# A nanobody against a Devosia head-tail adaptor protein

The target was the head-tail adaptor protein of Devosia sp. Root436: MDPSKMRDRIEIWRQTLITDENDWEVEHYVLHRTIWGRIRYQSGREFREKGMAGATTLATFSIRWRDDIAQQDMLKSGDTWWNIRAVVPVGFKVGVDINAESAGEPPSHD

The starting binder was a nanobody: QVQLVESGGGLVQAGGSLRLSCAASGYTSFISPMGWYRQAPGKERELVAGITLLSSSIYYADSVKGRFTISRDNAKNTVYLQMNSLKPEDTAVYYCAATFKGNVDYKYWGQGTQVTVSS

This is the structural model for those sequences.
Amino acid sequence: MDPSKMRDRIEIWRQTLITDENDWEVEHYVLHRTIWGRIRYQSGREFREKGMAGATTLATFSIRWRDDIAQQDMLKSGDTWWNIRAVVPVGFKVGVDINAESAGEPPSHD
Amino acid sequence: QVQLVESGGGLVQAGGSLRLSCAASGYTSFISPMGWYRQAPGKERELVAGITLLSSSIYYADSVKGRFTISRDNAKNTVYLQMNSLKPEDTAVYYCAATFKGNVDYKYWGQGTQVTVSS
């Protein structure tokens, strides 16, 4: 990992539960950490699934080692929210690659 | 796009059982929550049961607790509503609804399936 290329500001949002209008605990997101990393978009290819207008984007988020990211978490960078597909260690405690897919709209958060 | 297809409605005598199914197709990777609403004539649509991805949170309206069971098969993107001990007051059009993970407003709705419980 080349830290000098970690110039993207990445927010890690933790899944929690919030009570909705029916007294049902539903998924909600709170900010967990803001870190530096590198976002690498899948070049020339988008994951175009049938029935999904505005095709989702795939990306890999490369960050320094940490062990507190869960697959149910979400990422945010700029105005774009991302669902996590996989959290993959790189080397022995060197870094983490997060395979992600852009969300169609922001989740319930704050 | 996500499409929701309900099945399993019909006519049943009071005390009987029905099992509703709702299959989601299209872009389904992060659908959560999914739920069942019902609307009886002259009444507002009400949430009957709901379930989140990984079944981490399940909801039942008080009027159906102990009689209805919601479950989810994520491999098939299908939600089931087992309705036991049916009462005439359960008569309604039942709608499947869904949205994407972390959203609270349902974006996708099925066409509805009629459930009629006779005395």

The site included a largely acidic stretch of the target from Asn22 to Glu27, gripped mainly by the binder's CDR1 and CDR2 loops, and the target's tail around Glu105, met by CDR3. Numbering is sequential along each chain, and residues belong to the binder unless assigned to the target. All structures and binding effects here were computed, and none was measured.

## The loops around the target's Glu25 and Glu27

The G102P mutant was predicted to lose much of its affinity. Gly102, in CDR3, had hydrogen-bonded through its backbone to the target's Glu27 and Ser108, and the mutant had no reliable docking. Proline lacks a backbone NH and restricts the chain, which probably did not suit this arrangement.

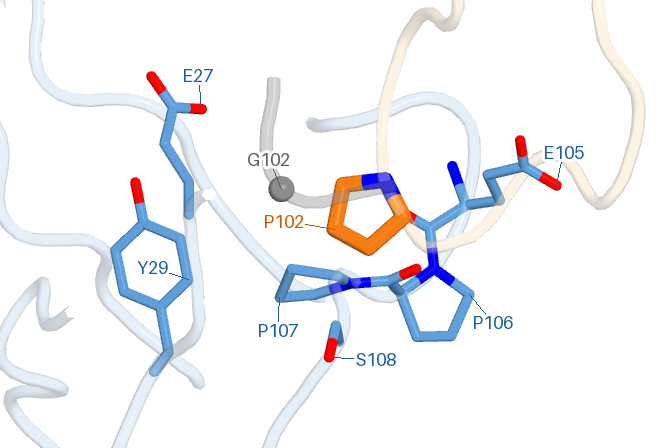
G102P laid onto the earlier pose near the target's Glu27 and Ser108, with the old side chain gray, the new one orange and target residues blue. Here and below, any dashes link polar atoms that lie close in one sampled model; the description keeps to bonds found in a majority of the models.

With S32R, the complex was expected to form far less readily. Ser32, in CDR1, had hydrogen-bonded to the target's Glu27. Arginine offered a complementary charge, yet no convincing pose emerged, perhaps because it was too long for the space.

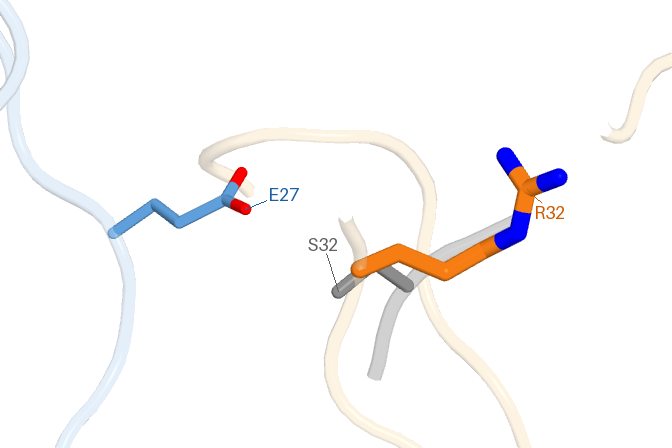
S32R beside the target's Glu27.

G102R severely impaired predicted binding. The mutant found no settled position, despite the acidic target residues nearby. As with proline, the backbone bonds to the target's Glu27 and Ser108 may have needed glycine's small size and flexibility.

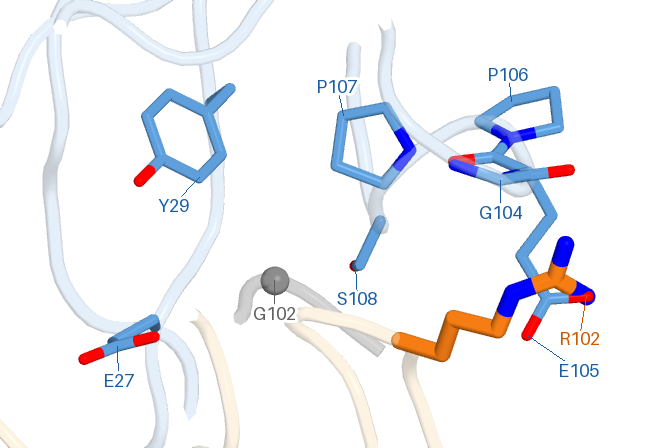
G102R laid onto the earlier pose near the target's Glu27, Glu105 and Ser108.

The modelled grip of S57W/K107R was looser, and its placement uncertain. Ser57, in CDR2, had hydrogen-bonded to the target's Trp24 and the backbone of its Glu25, while Lys107, in CDR3, had formed a salt bridge with the target's Glu105. Arginine kept the charge, making the bulky tryptophan the likelier culprit, though neither was tested alone.

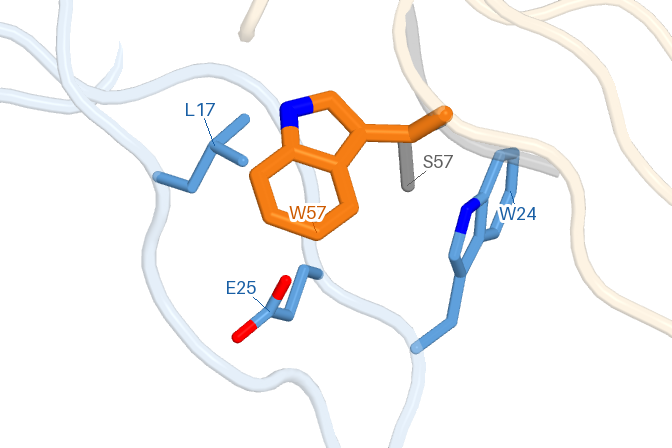
S57W laid onto the earlier pose near the target's Leu17, Trp24 and Glu25.

## CDR1 and the neighbouring loops

Y27L/F30L/N103S was predicted to bind more loosely. Tyr27 had lain against the target's Glu49, Met52 and Glu101, hydrogen-bonding to the last. Phe30 had met the target's Asn83, and Asn103 its Glu105. Shrinking all three plausibly removed useful surface, but no dependable pose showed which loss mattered.

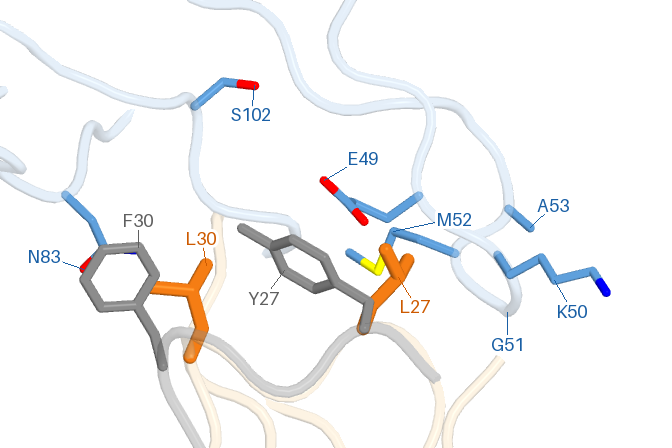
Y27L and F30L laid onto the earlier pose near the target's Glu49, Met52 and Asn83.

Set against the running best, still the starting design, F30Y/S57A/N103F was a weaker binder in the computation. It added a hydroxyl beside the target's Asn83, removed one beside its Trp24 and Glu25, and put a hydrophobic ring by its Glu105. The docking was unresolved, and the effects could not be separated.

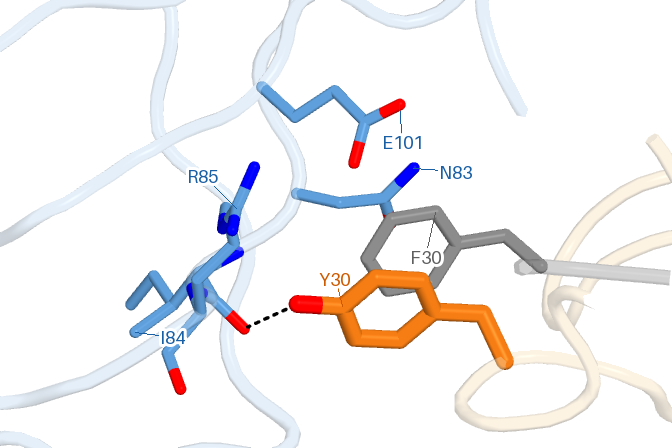
F30Y near the target's Asn83, Arg85 and Glu101.

## CDR2 and its surroundings

The S57D mutant was predicted to suffer a large loss of affinity, with no trustworthy pose. Serine's hydroxyl can donate a hydrogen bond, whereas aspartate's carboxylate only accepts. The negative charge probably also sat badly beside the target's Glu25.

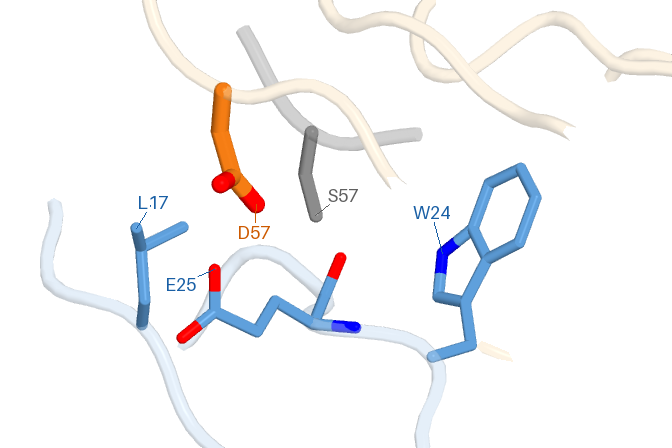
S57D near the target's Leu17, Trp24 and Glu25.

With S29G/I51F, the complex was expected to form much less readily. Ser29 had only grazed the target's Arg85, and Ile51 its Trp24. Such marginal contacts did not explain why the mutant lacked a clear binding mode.

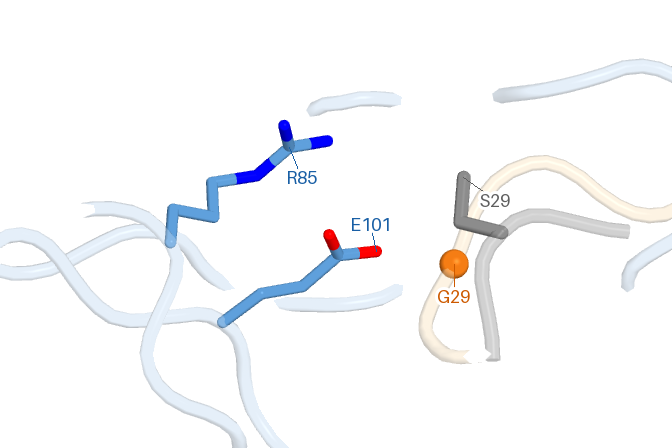
S29G laid onto the earlier pose near the target's Arg85 and Glu101.

L54F improved predicted binding and became the running best. Leu54, in CDR2, had made no lasting contact, but phenylalanine rested against the target's Gln71 and Gln72, and the pose shifted. Phe30 reached the target's Glu101 and Phe100 its Glu105, while Lys101 traded a hydrogen bond to the target's Gln72 backbone for one to its Asn83. Gly102 lost its backbone bonds. The broad ring presumably supplied a surface that favored this new seating.

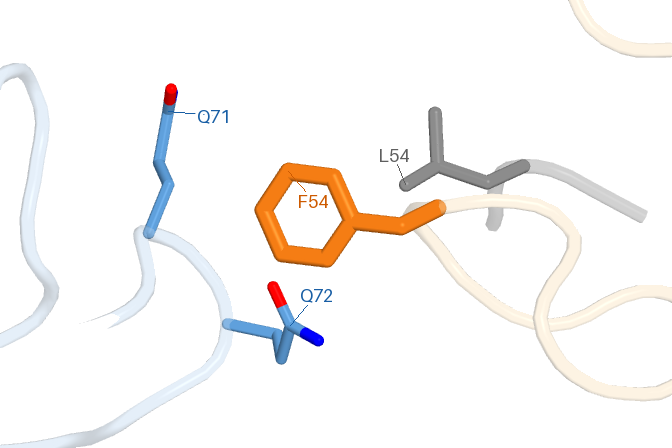
L54F with the target's Gln71 and Gln72.

## CDR3 and the contacts around the target's Trp24

On this new background, the modelled grip of G102P was looser than before. Glycine had only brushed the target's Val26, Glu27 and Ser108, whereas proline pressed against Val26 and Ser108. Tyr27 and Ser29 also gained contacts, but Lys101 lost the target's Tyr29, Met74 and Asn83. Displacing that lysine seemed to cost more than the additions returned.

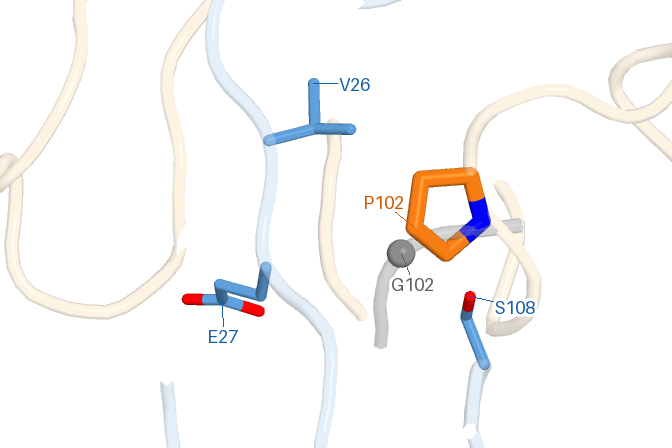
G102P with the target's Val26, Glu27 and Ser108.

I51F alone was predicted to bind far more loosely, and could not be placed with confidence. Ile51 had scarcely reached the target's Trp24. This position usually points into the nanobody's core, so a larger ring may have distorted CDR2, which would also fit the S29G/I51F result.

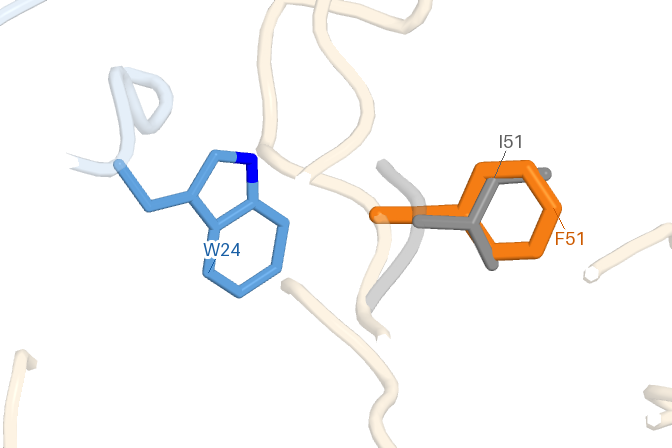
I51F laid onto the earlier pose near the target's Trp24.

Compared with the running best, P33Y/Y59W was computed to be a much weaker binder, without a stable docking. Pro33 and Tyr59 had both lain against the target's Trp24, with Tyr59 also covering its Asn22. Enlarging both may have crowded the space that held the target's indole ring.

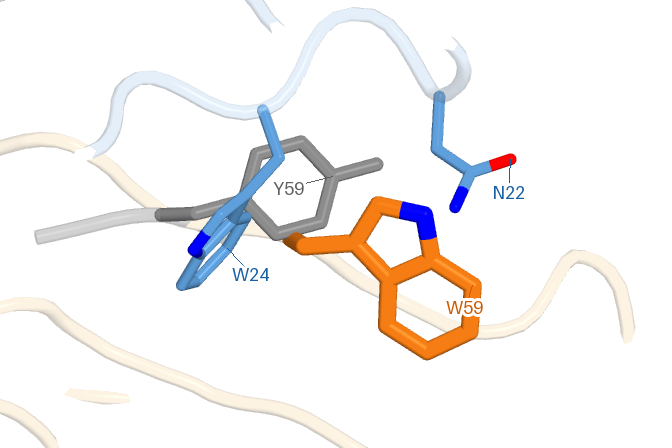
Y59W beside the target's Asn22 and Trp24.

The F30W/G102A mutant was predicted to lose affinity heavily. Phe30 had spanned the target's Asn83, Ile84, Arg85 and Glu101, while Gly102 skimmed its Val26, Glu27 and Ser108. Either enlargement could have upset the fit, and no credible pose distinguished them.

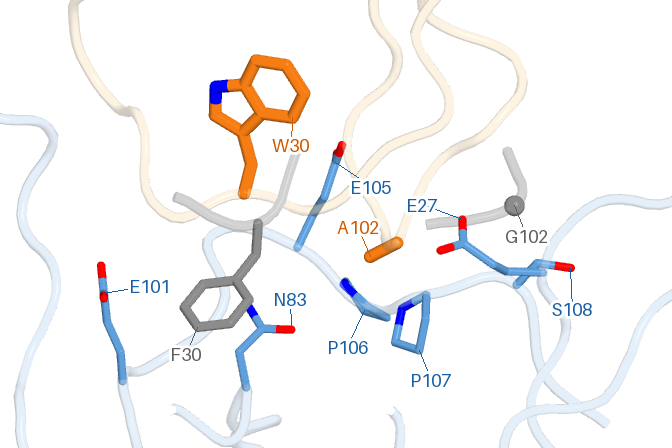
F30W and G102A laid onto the earlier pose near the target's Glu27, Asn83, Glu101 and Ser108.

With T52Y/K107Y, the complex was expected to form far less readily, and its geometry was uncertain. A large ring replaced the compact Thr52 against the target's Glu27, and another removed the charge that had paired Lys107 with the target's Glu105. Crowding and the lost salt bridge were both plausible causes.

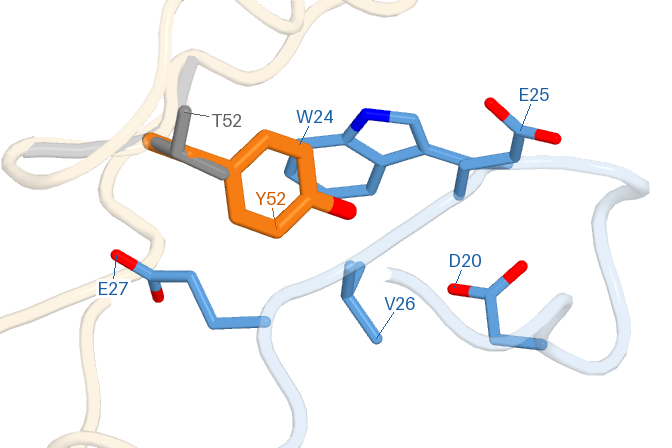
T52Y laid onto the earlier pose near the target's Trp24, Val26 and Glu27.

G102Q greatly impaired predicted binding and left no well-defined complex. Glycine's faint contacts with the target's Val26, Glu27 and Ser108 offered little to lose. More likely the loop, as it then lay, could not accommodate a long side chain.

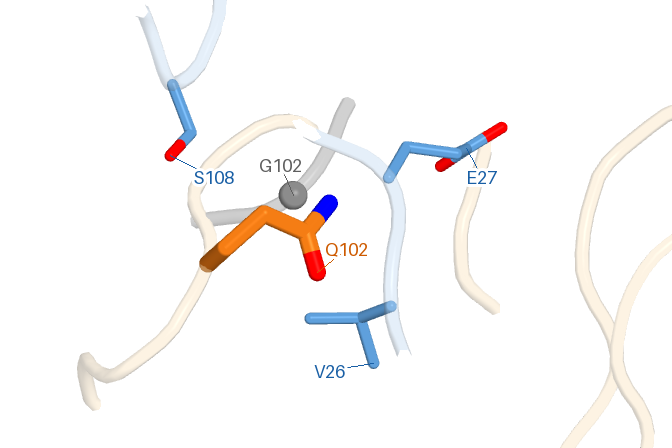
G102Q laid onto the earlier pose near the target's Val26, Glu27 and Ser108.

The modelled grip of S57N was tighter, and the mutation was carried forward. Like serine, Asn57 hydrogen-bonded to the target's Glu25 backbone, and it held the target's Trp24 through its own backbone. Thr52 gained the target's Trp24 and Val26, and the Phe54 backbone bonded to its Glu27, although Tyr27 lost the target's Thr56 and Leu47 its Asn22. Asparagine is about the size of aspartate but neutral and able to donate hydrogen bonds, which probably explained their opposite outcomes.

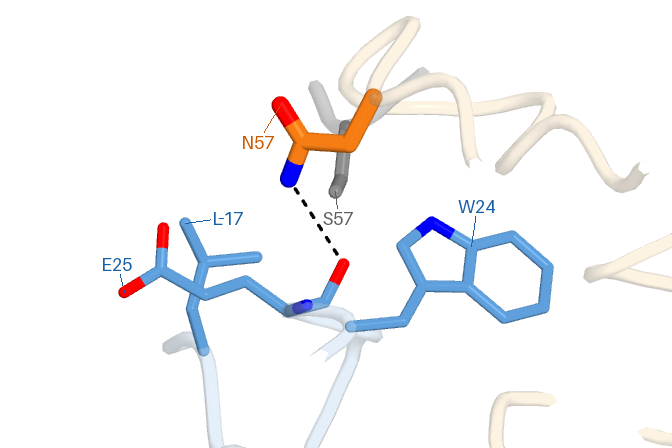
S57N near the target's Leu17, Trp24 and Glu25.

## CDR3 and CDR1 across the target's strands

T99K/G102P/V104P was predicted to bind more tightly and became the running best. The pose shifted again, and Pro102 lay against the target's Met74 and Trp81, a hydrophobic surface suited to its ring. Positions 99 and 104 made no persistent contact before or after. Tyr27 and Ser29 gained hydrogen bonds to the target's Ala55 and Asn83, respectively, while Lys101 and Asn103 let go of the target's Pro106 to Ser108. Since G102P alone had been unfavorable twice, its fit here probably depended on the accompanying mutations or on Asn57.

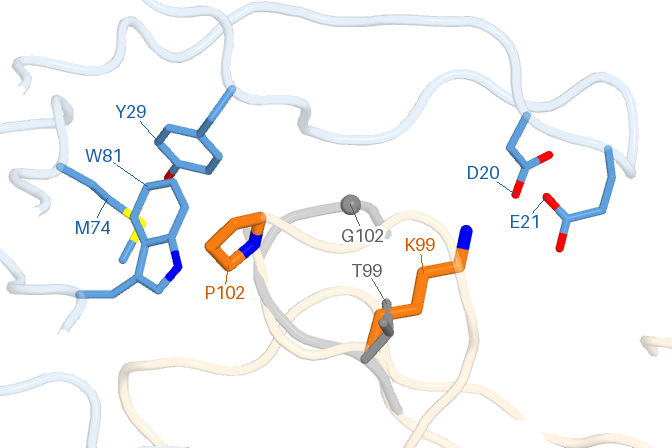
G102P and T99K, with the old binder laid onto the new pose, near the target's Asp20, Met74 and Trp81.

Against that running best, S32Y/I58E/K99R was computed to be a far weaker binder, with no reliable placement. Ser32 had hydrogen-bonded to the target's Glu27, Ile58 had just reached its Trp24, and Lys99 had no steady partner. Bulk at position 32, as in S32R, and an added acid near an acidic stretch were both suspects.

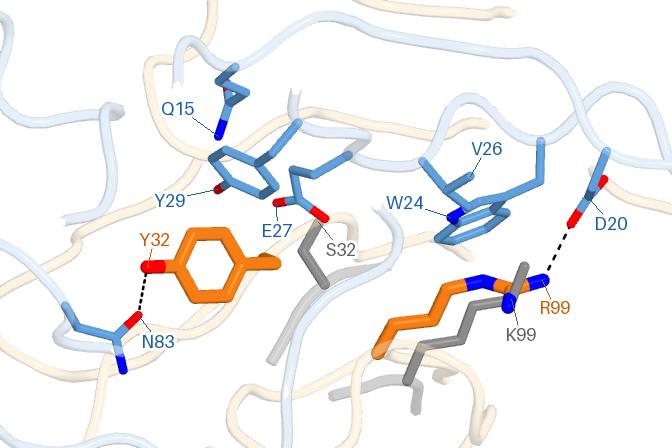
S32Y and K99R near the target's Asp20, Trp24 and Glu27.

The P33A/F100Y mutant was predicted to gain affinity, and both mutations were kept. Ala33 preserved the contact with the target's Trp24. Phe100 had touched the target's Trp81 and Ala103, whereas Tyr100 lay against its Pro106 and Pro107, a common pairing for aromatic rings. Phe30 gained the target's Trp81 and lost its Glu101, Lys99 reached its Trp24, and Asn57 added a hydrogen bond to its Glu25. Ser32 lost its bond to the target's Glu27. Neither mutation could be credited alone.

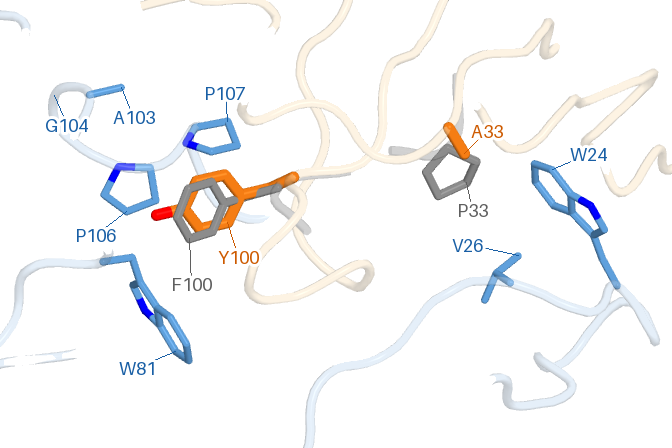
F100Y and P33A with the target's Trp24, Trp81, Pro106 and Pro107.

## The whole interface

The best design combined P33A/L54F/S57N/T99K/F100Y/G102P/V104P. It was predicted to bind far better than the start, although confidence in its interface was only moderate.

Its sequence was: QVQLVESGGGLVQAGGSLRLSCAASGYTSFISAMGWYRQAPGKERELVAGITLFSSNIYYADSVKGRFTISRDNAKNTVYLQMNSLKPEDTAVYYCAAKYKPNPDYKYWGQGTQVTVSS

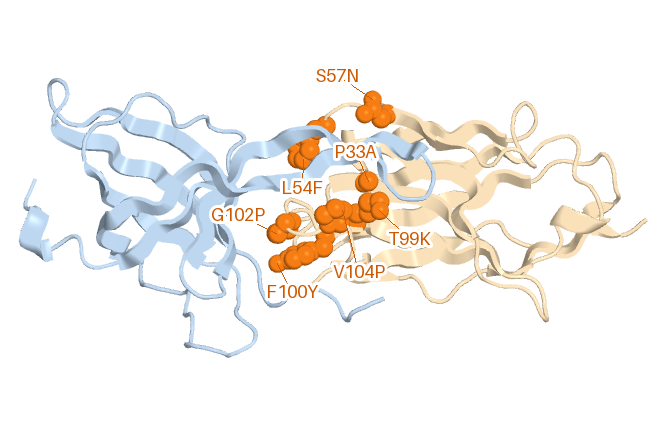
The final complex, with the target pale blue, the binder pale orange and side chains that differ from the start as orange spheres.

The predictions favored enclosing the target's Trp24 with a small residue at 33, alongside Leu47, Thr52, Tyr59 and Lys99. Along the target's Glu25 and Glu27, they favored compact, neutral hydrogen-bonding residues, namely Asn57 and Ser55. Phenylalanine was preferred to leucine at 54 and ended up against the target's Glu27.

The target's Met74 and Trp81 took the nonpolar rings of Phe30 and Pro102, while its Asn83 hydrogen-bonded with Ser29 and Lys101. Tyr100, Tyr106 and Tyr108 covered the target's proline-rich tail, and Lys99 and Lys107 formed salt bridges with its Asp20 and Asp110. Many of these contacts were never tested individually.

The predictions argued against an acid at 57, bulk at 32 or 51, and long side chains at 102, and more tentatively against larger rings around the target's Trp24. Positive charge alone was not enough for this acidic surface, and proline at 102 was favored only in a combination that seated it against the target's Met74 and Trp81.